The target is a glycoprotease family protein from Cyanophyceae: MSLVRWILGIHTTTPVLGLALLPLEPGLGETRSQSWWLDREMAAQLHPCLKVFLAGQAWSQIAGIAVALGPGSFTGSRLGVSVARLLGQQLGIPVFGYSALAVLARQVWQEQGSPPQPLTVAVQMDAKRGERYGGVYRVTEEGVAAEVADRLWEEEAWQATLRQWPQALSVNAADFVDSAPVVALAELARADFRAGLRPQWQEVLPLYGRQPPIDLRGLNRTPPPQRERSAPSSR

The starting design is a minibinder of 74 residues: DDKIDKSIDKLFEALEKAQKMKEDEEHKYLKKYVKKNNKDGLVDEEEVLKDLMKIVEIYKEINEDIKEEERKER

The two are predicted to dock like this:
Amino acid sequence: MSLVRWILGIHTTTPVLGLALLPLEPGLGETRSQSWWLDREMAAQLHPCLKVFLAGQAWSQIAGIAVALGPGSFTGSRLGVSVARLLGQQLGIPVFGYSALAVLARQVWQEQGSPPQPLTVAVQMDAKRGERYGGVYRVTEEGVAAEVADRLWEEEAWQATLRQWPQALSVNAADFVDSAPVVALAELARADFRAGLRPQWQEVLPLYGRQPPIDLRGLNRTPPPQRERSAPSSR
Amino acid sequence: DDKIDKSIDKLFEALEKAQKMKEDEEHKYLKKYVKKNNKDGLVDEEEVLKDLMKIVEIYKEINEDIKEEERKER
């Protein structure tokens, strides 16, 4: 018989390192998470923190790795993704990458009491003068689906997009720079793993400012139910 | 299990050693490490080497940023 299997979450896109260990089967083990405010110490401390966090845990029990791709700290995003890729390669396990904005949407859903009905969350992050990252997400127990995929927006275009989603709860990532929503991150990966997705580590790349938006291909997606002709692009 | 745990520890030890090396020594060291750990030929050695070098580069960039901040405090 195999021991309990786990999803390892690694969140490095803010000054806070977040690590989480979630059982693949809810109820067969307890979720653990820990955070460290590391800022510029992130690279020097990631491995020591992993060793302490995973003390007593066999790596062979890790069935998948979840990593936040960014946007956020440039160095932190590169570090987290690179380490997740290497661990995935070394262990022969899938690596699940998510937009830091999608992860925040999941975190917000949890903070709203994990409602049983879908919650629409619009998440934005300042990129530079006149621009911002933004996406609109539909959050359920099963995960996060992008109604409007992450992208870099001119301010006016983002505001126009928000007007198409008046029911969305609007959130600014700036309010979360001192946190690492790593449990939310790992929950997204667990849901995708249980849905049968096994993304290869080679496919996981950090999200940089002007890179194409991340498409959450492992999640079932539907267009917005209203104003079908004005719906965002498909996946 | 115990073999996999040691392999992960060795990975991080190799990264720690490599980040202290000069660039030409770093590349040779990491290339040797990848070959040593791919006896079965199951991984793309060049792709893994690129990822290891990216991590070392990130470590060095962070160390340079720390040194620059300390210089500015004067």

The site is mostly helical. Target residues L79, V83, L86 and L87 form a nonpolar stretch bordered by R78 and R85. The binder's helix 1 lies against target H47, W59, L87 and L91, while its helix 3 runs from target W201, along that stretch, to A43 and R40.

All structures and binding effects here are model predictions, so experiments might show something different. Each round edits the baseline, meaning the best binder so far.

Round 1 makes D9G+D51R, which comes out far behind in the prediction. Binder D51, on helix 3, has a salt bridge to target R85 and rests against L86, whereas binder D9 only grazes the target. The variant cannot be placed reliably, so its contacts are unknown. An arginine facing target R85 would plausibly be repelled, but glycine may also weaken helix 1, and the two effects cannot be separated.

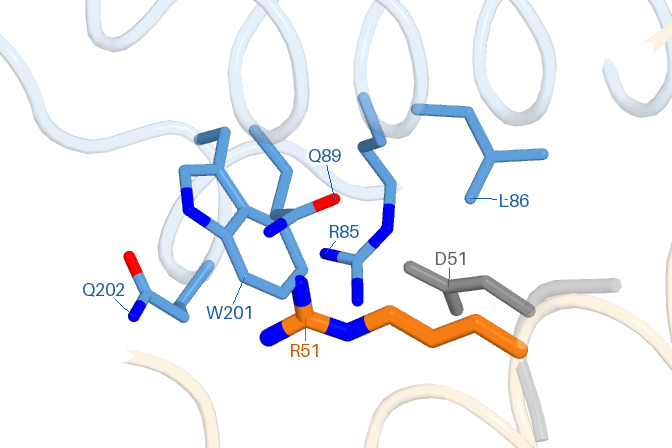
D51R is overlaid on the earlier pose near target R85 and L86, with the old side chain gray, the new one orange and target residues blue. Only one of the repeated predictions is pictured each time, with dashes for its possible hydrogen bonds; the text follows the consensus of the predictions, so the two can differ.

In round 2, L11V leaves the modelled interface about level. On helix 1, the leucine skims target L86 and Q90, and the valine settles against L86. Contacts made by binder V43, D51 and I55 drop away, perhaps offsetting that gain. The baseline keeps L11.

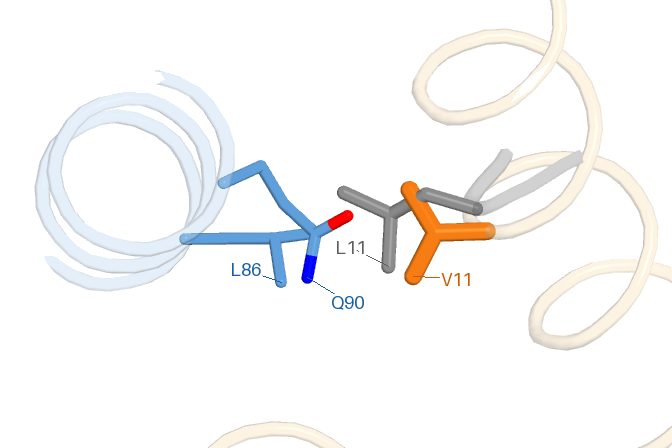
L11V is shown beside target L86 and Q90.

With D5M+D9S in round 3, the modelled interface deteriorates. Binder D5, on helix 1, lies against target W59 and hydrogen-bonds to its backbone, while methionine hardly reaches it. Binder position 9 stays marginal to target H47 and K51. The looser hold on W59 is a likely cause, though neither edit is tested alone, and both are dropped.

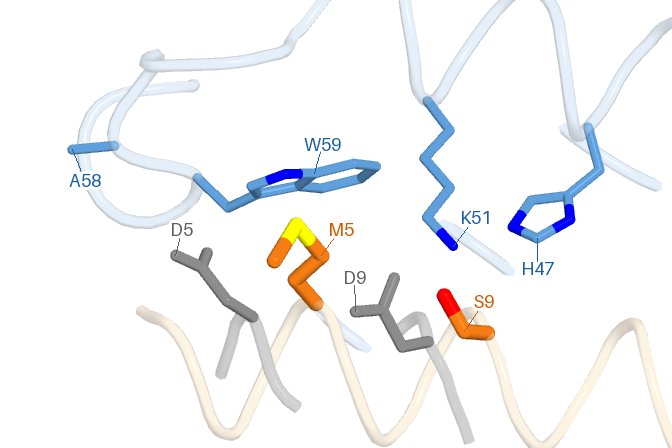
D5M+D9S appears with target H47, K51, A58 and W59.

Round 4 brings I55V, and it comes out ahead in the prediction. In the middle of helix 3, isoleucine touches target S82, V83 and L86; valine, one carbon smaller, keeps S82 and L86. Binder V43 gains target W201, while some other contacts lapse. The smaller side chain may let the helix seat more comfortably, although the contacts give no clear explanation. I55V enters the baseline.

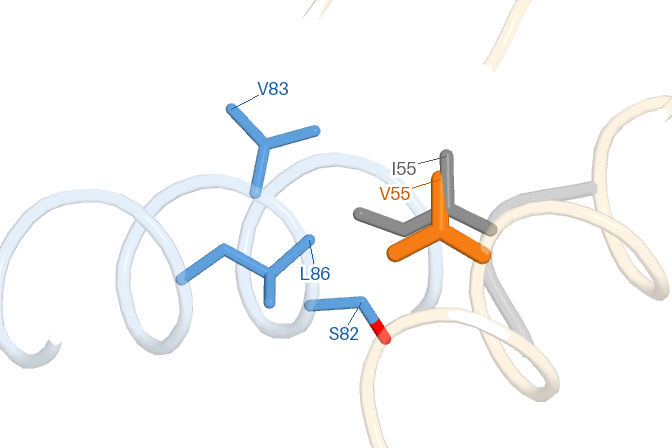
I55V faces target S82, V83 and L86.

The modelled interface deteriorates sharply with Y59L in round 5. The helix 3 tyrosine covers target A43 and L79, which leucine only brushes. A shorter, branched side chain seems unable to span the gap to this nonpolar patch. The baseline retains Y59.

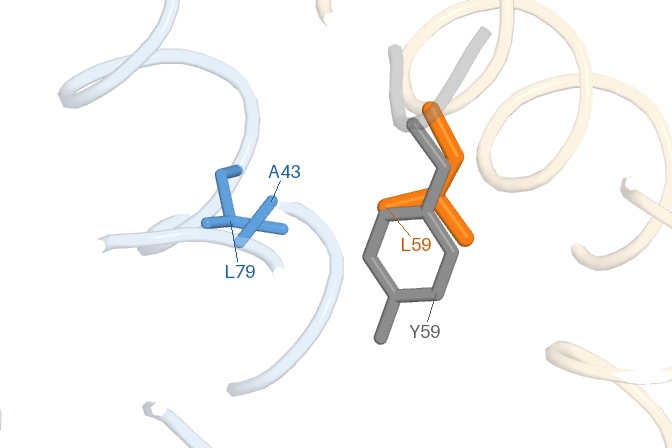
Y59L is drawn with target A43 and L79.

Round 6, F12I+K54I, falls far behind in the prediction. Binder F12, on helix 1, nestles among target H47, L50 and V83, while binder K54 has no lasting partner in this baseline. No trustworthy placement emerges for the variant. Losing the broad aromatic ring is the natural suspect, but swapping a charged lysine for a greasy residue could contribute too. Neither edit is kept.

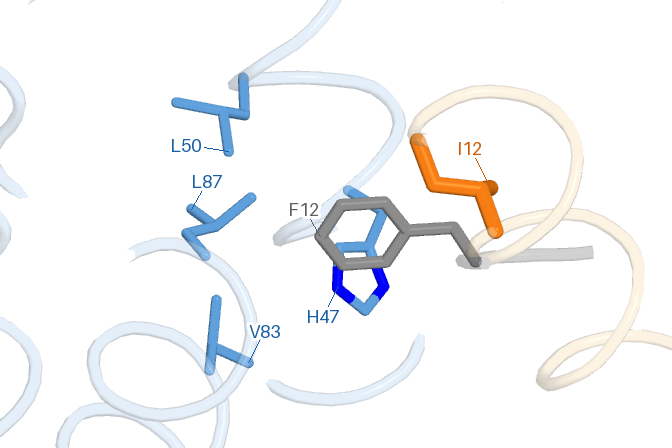
F12I is seen among target H47, L50, V83 and L87.

D5E, in round 7, makes no real difference to the prediction. Glutamate gives up the hydrogen bond to the backbone of target W59 but still lies against that residue. Binder I4 also reaches W59, and binder S7 bonds to target Q90. The backbone bond thus appears dispensable when nearby contacts make up for it. D5 stays in the baseline.

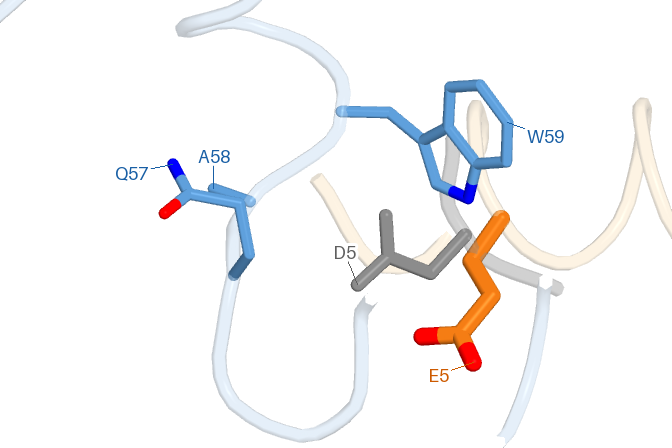
D5E sits next to target Q57, A58 and W59.

Round 8 makes I62M, and the modelled interface improves. From this point on helix 3, isoleucine reaches only target T75, whereas methionine adds M42, A43 and L79. Its longer, flexible chain probably fills a largely nonpolar recess that isoleucine, branched close to the backbone, leaves open. The baseline now carries I55V+I62M.

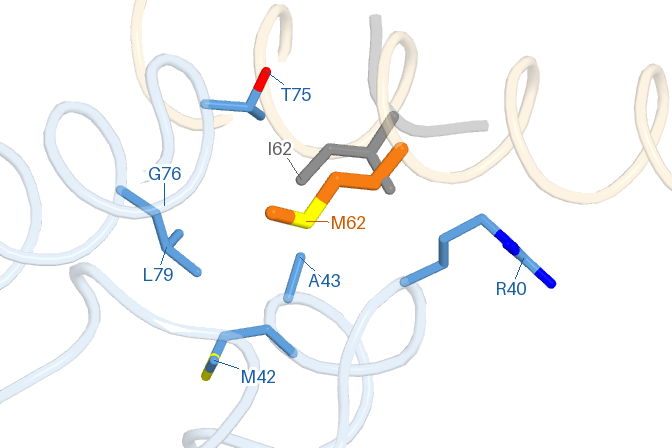
I62M is surrounded by target R40, M42, A43, T75, G76 and L79.

In round 9, E47H comes out behind in the prediction and is set aside. Both side chains, early in helix 3, lean on target W201, so the contacts do not explain the result. Charge may matter, since binder E47 pairs with target R85 in the starting design.

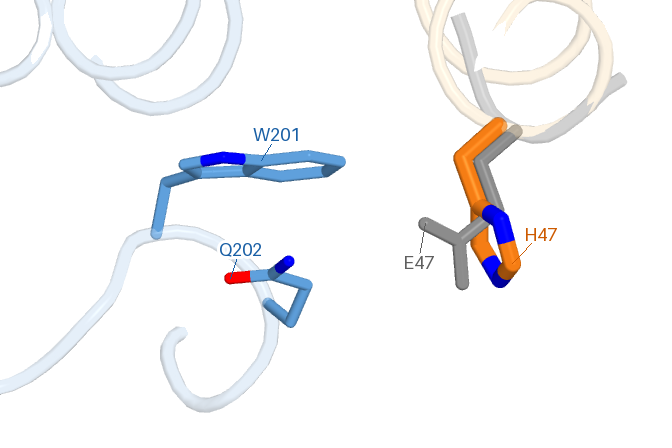
E47H is pictured with target W201 and Q202.

Round 10 tries I4V, and the prediction is essentially unchanged. The helix 1 isoleucine touches target S60, while valine merely skirts W59, S60 and L91. This contact seems to contribute little, and the baseline stands.

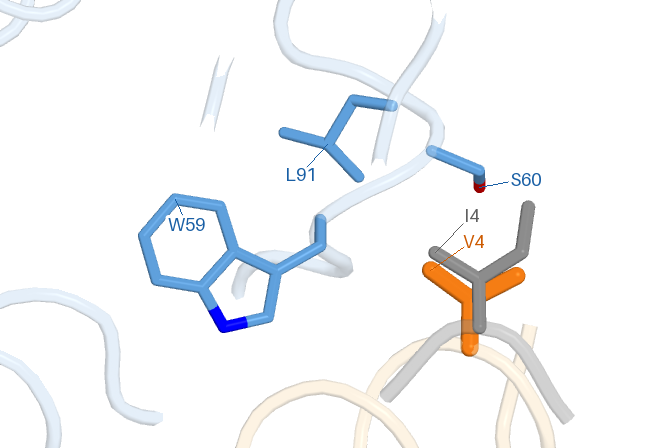
I4V lies near target W59, S60 and L91.

D51E+Y59M comes out ahead in the prediction in round 11. Binder E51 preserves the salt bridge to target R85 and, being longer, trades contact with L86 for Q89 and W201. Binder M59 holds target A43 but lets go of L79. Elsewhere, binder M62 gains target R40, and binder K54 approaches the like charge of target R85. Methionine may offer reach that leucine lacked at binder position 59, or the glutamate may be covering a loss there. Neither can be credited alone, and both join the baseline.

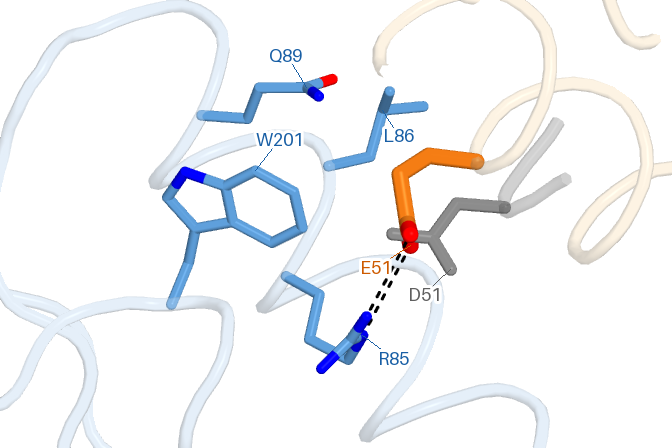
D51E is shown with target R85, L86, Q89 and W201.

With D5Y in round 12, the modelled interface deteriorates. Tyrosine abandons the aspartate's partner, target W59, for Q90. The hydrogen bond from binder D1 to target S60 disappears, as does the salt bridge that binder D9 now makes with target K51. Taken with the methionine and glutamate variants, this suggests that staying against target W59 matters here. D5 remains.

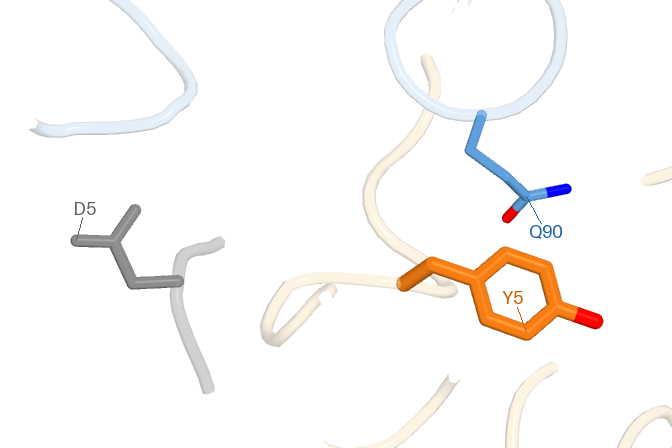
D5Y appears beside target Q90, with the old binder overlaid on the new pose.

Round 13, V48A, finishes level with the baseline in the prediction. Valine and alanine on helix 3 both make only glancing contact with target Q89 and Q90, so there is apparently little to lose by trimming the side chain. The edit is not carried forward.

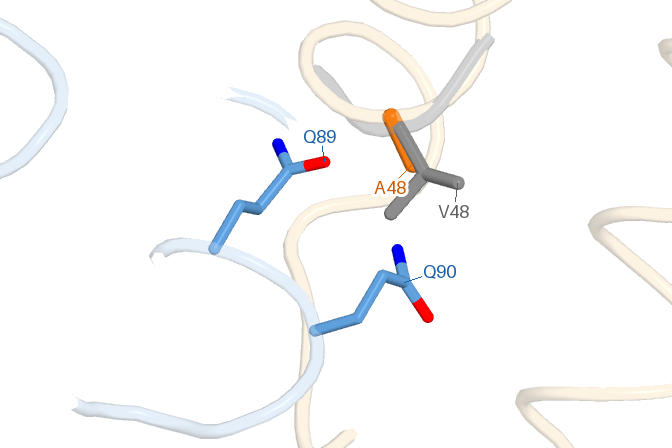
V48A is drawn near target Q89 and Q90.

Round 14 pairs I8Q+D9G, and the modelled interface deteriorates badly. Binder I8 fits among target W59, L87 and L91; glutamine loses L87 and brings a polar amide into a hydrophobic cluster. Glycine removes binder D9's hydrogen bond to target H47 and its salt bridge to K51, and may loosen helix 1. Either edit could account for the decline, and both are discarded.

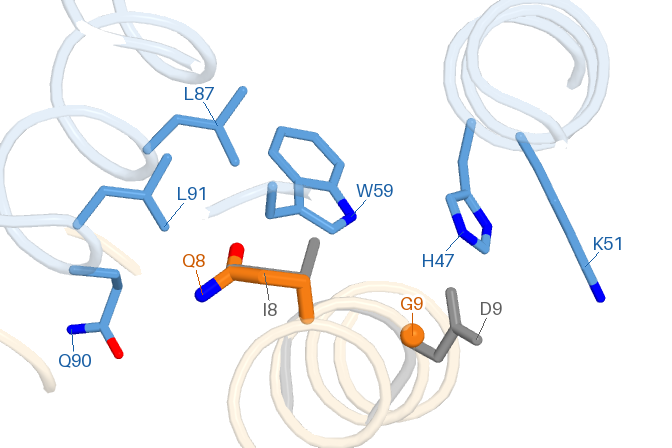
I8Q+D9G is displayed with target H47, K51, W59, L87, Q90 and L91.

The prediction holds steady for D1E+E69D in round 15. At the binder's N-terminus, glutamate loses the contacts with target A58 and S60. Late in helix 3, aspartate turns a faint contact with target R40 into a salt bridge. The changes may cancel, or both ends may matter little. The baseline is unchanged.

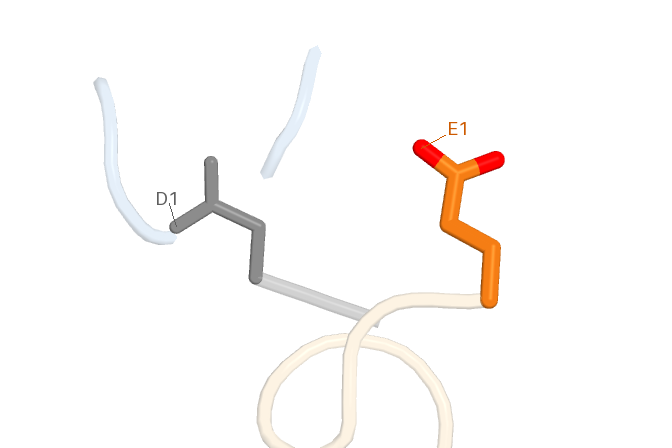
D1E is shown with the old binder overlaid on the new pose and no target residue near enough to draw.

In round 16, E13Q neither improves nor worsens the modelled interface appreciably. Neither side chain on helix 1 engages the target consistently, which fits the small consequence of removing the charge. The baseline keeps E13.

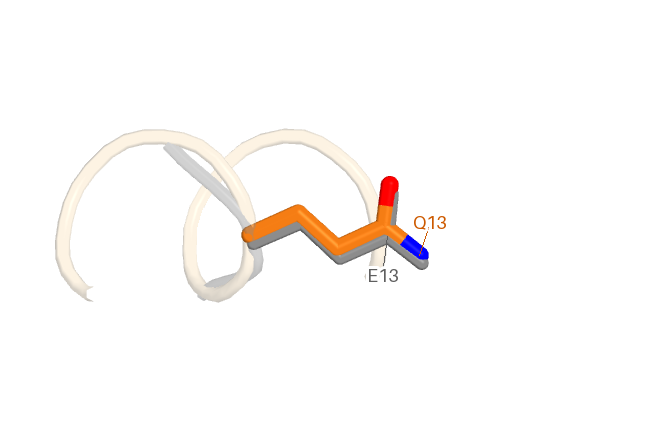
E13Q appears with no target residue close enough to include.

Round 17 makes L52D, which lands far behind in the prediction and is rejected. The helix 3 leucine rests on target L86. With aspartate, the binder adopts a different pose, in which the new side chain forms a salt bridge with target R78. Burying a charge against L86 is probably too costly, and the new bridge does not compensate.

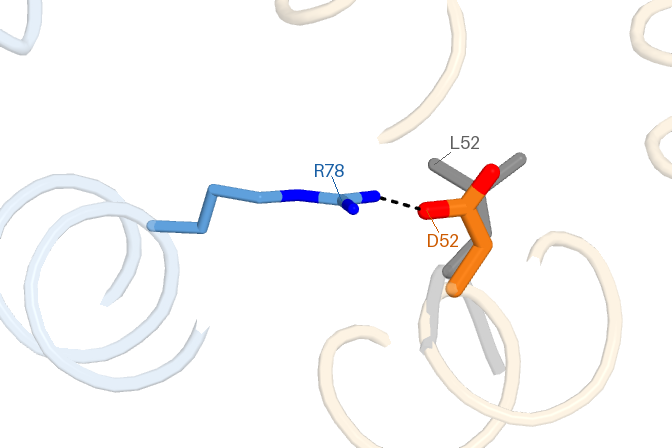
L52D is shown with target R78, the old binder overlaid on the new pose.

The best design overall carries D51E+I55V+Y59M+I62M and comes out far ahead of the start in the prediction: DDKIDKSIDKLFEALEKAQKMKEDEEHKYLKKYVKKNNKDGLVDEEEVLKELMKVVEIMKEMNEDIKEEERKER

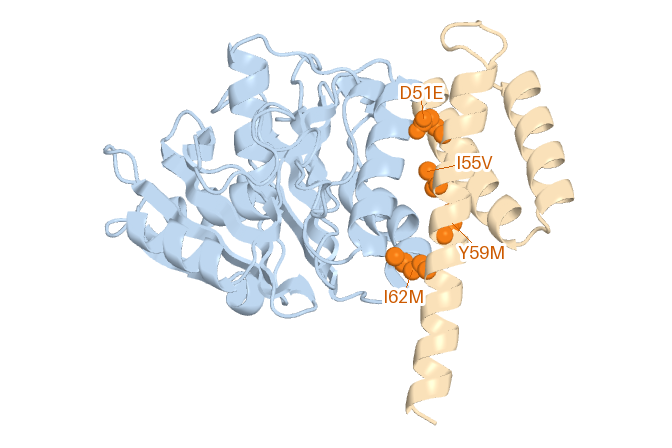
The whole complex shows the target in pale blue and the binder in pale orange, with D51E, I55V, Y59M and I62M as orange spheres.

The predictions favor a hydrophobic core shared between two binder helices. On helix 1, that means I8 against target W59, L87 and L91, and aromatic F12 against target H47, L50 and V83, though both are tested only in paired edits. On helix 3, it means nonpolar L52 on target L86, compact V55 by target S82, and long, flexible M62 reaching target M42, A43, T75 and L79. Binder position 59 appears to need enough length to meet target A43, as tyrosine and methionine do.

Around that core, the predictions favor acidic binder residues: aspartate or glutamate at 5 beside target W59, D9 by target H47 and K51, E47 by target W201, and E51 opposite target R85. Binder I58 and E61 contact target R78 but remain untested. The predictions argue against a charge at binder position 52, leucine at 59, tyrosine at 5 and histidine at 47. Less certainly, because the edits come in pairs, they also disfavor a polar residue at 8, glycine at 9, loss of the ring at 12 and a positive charge at 51.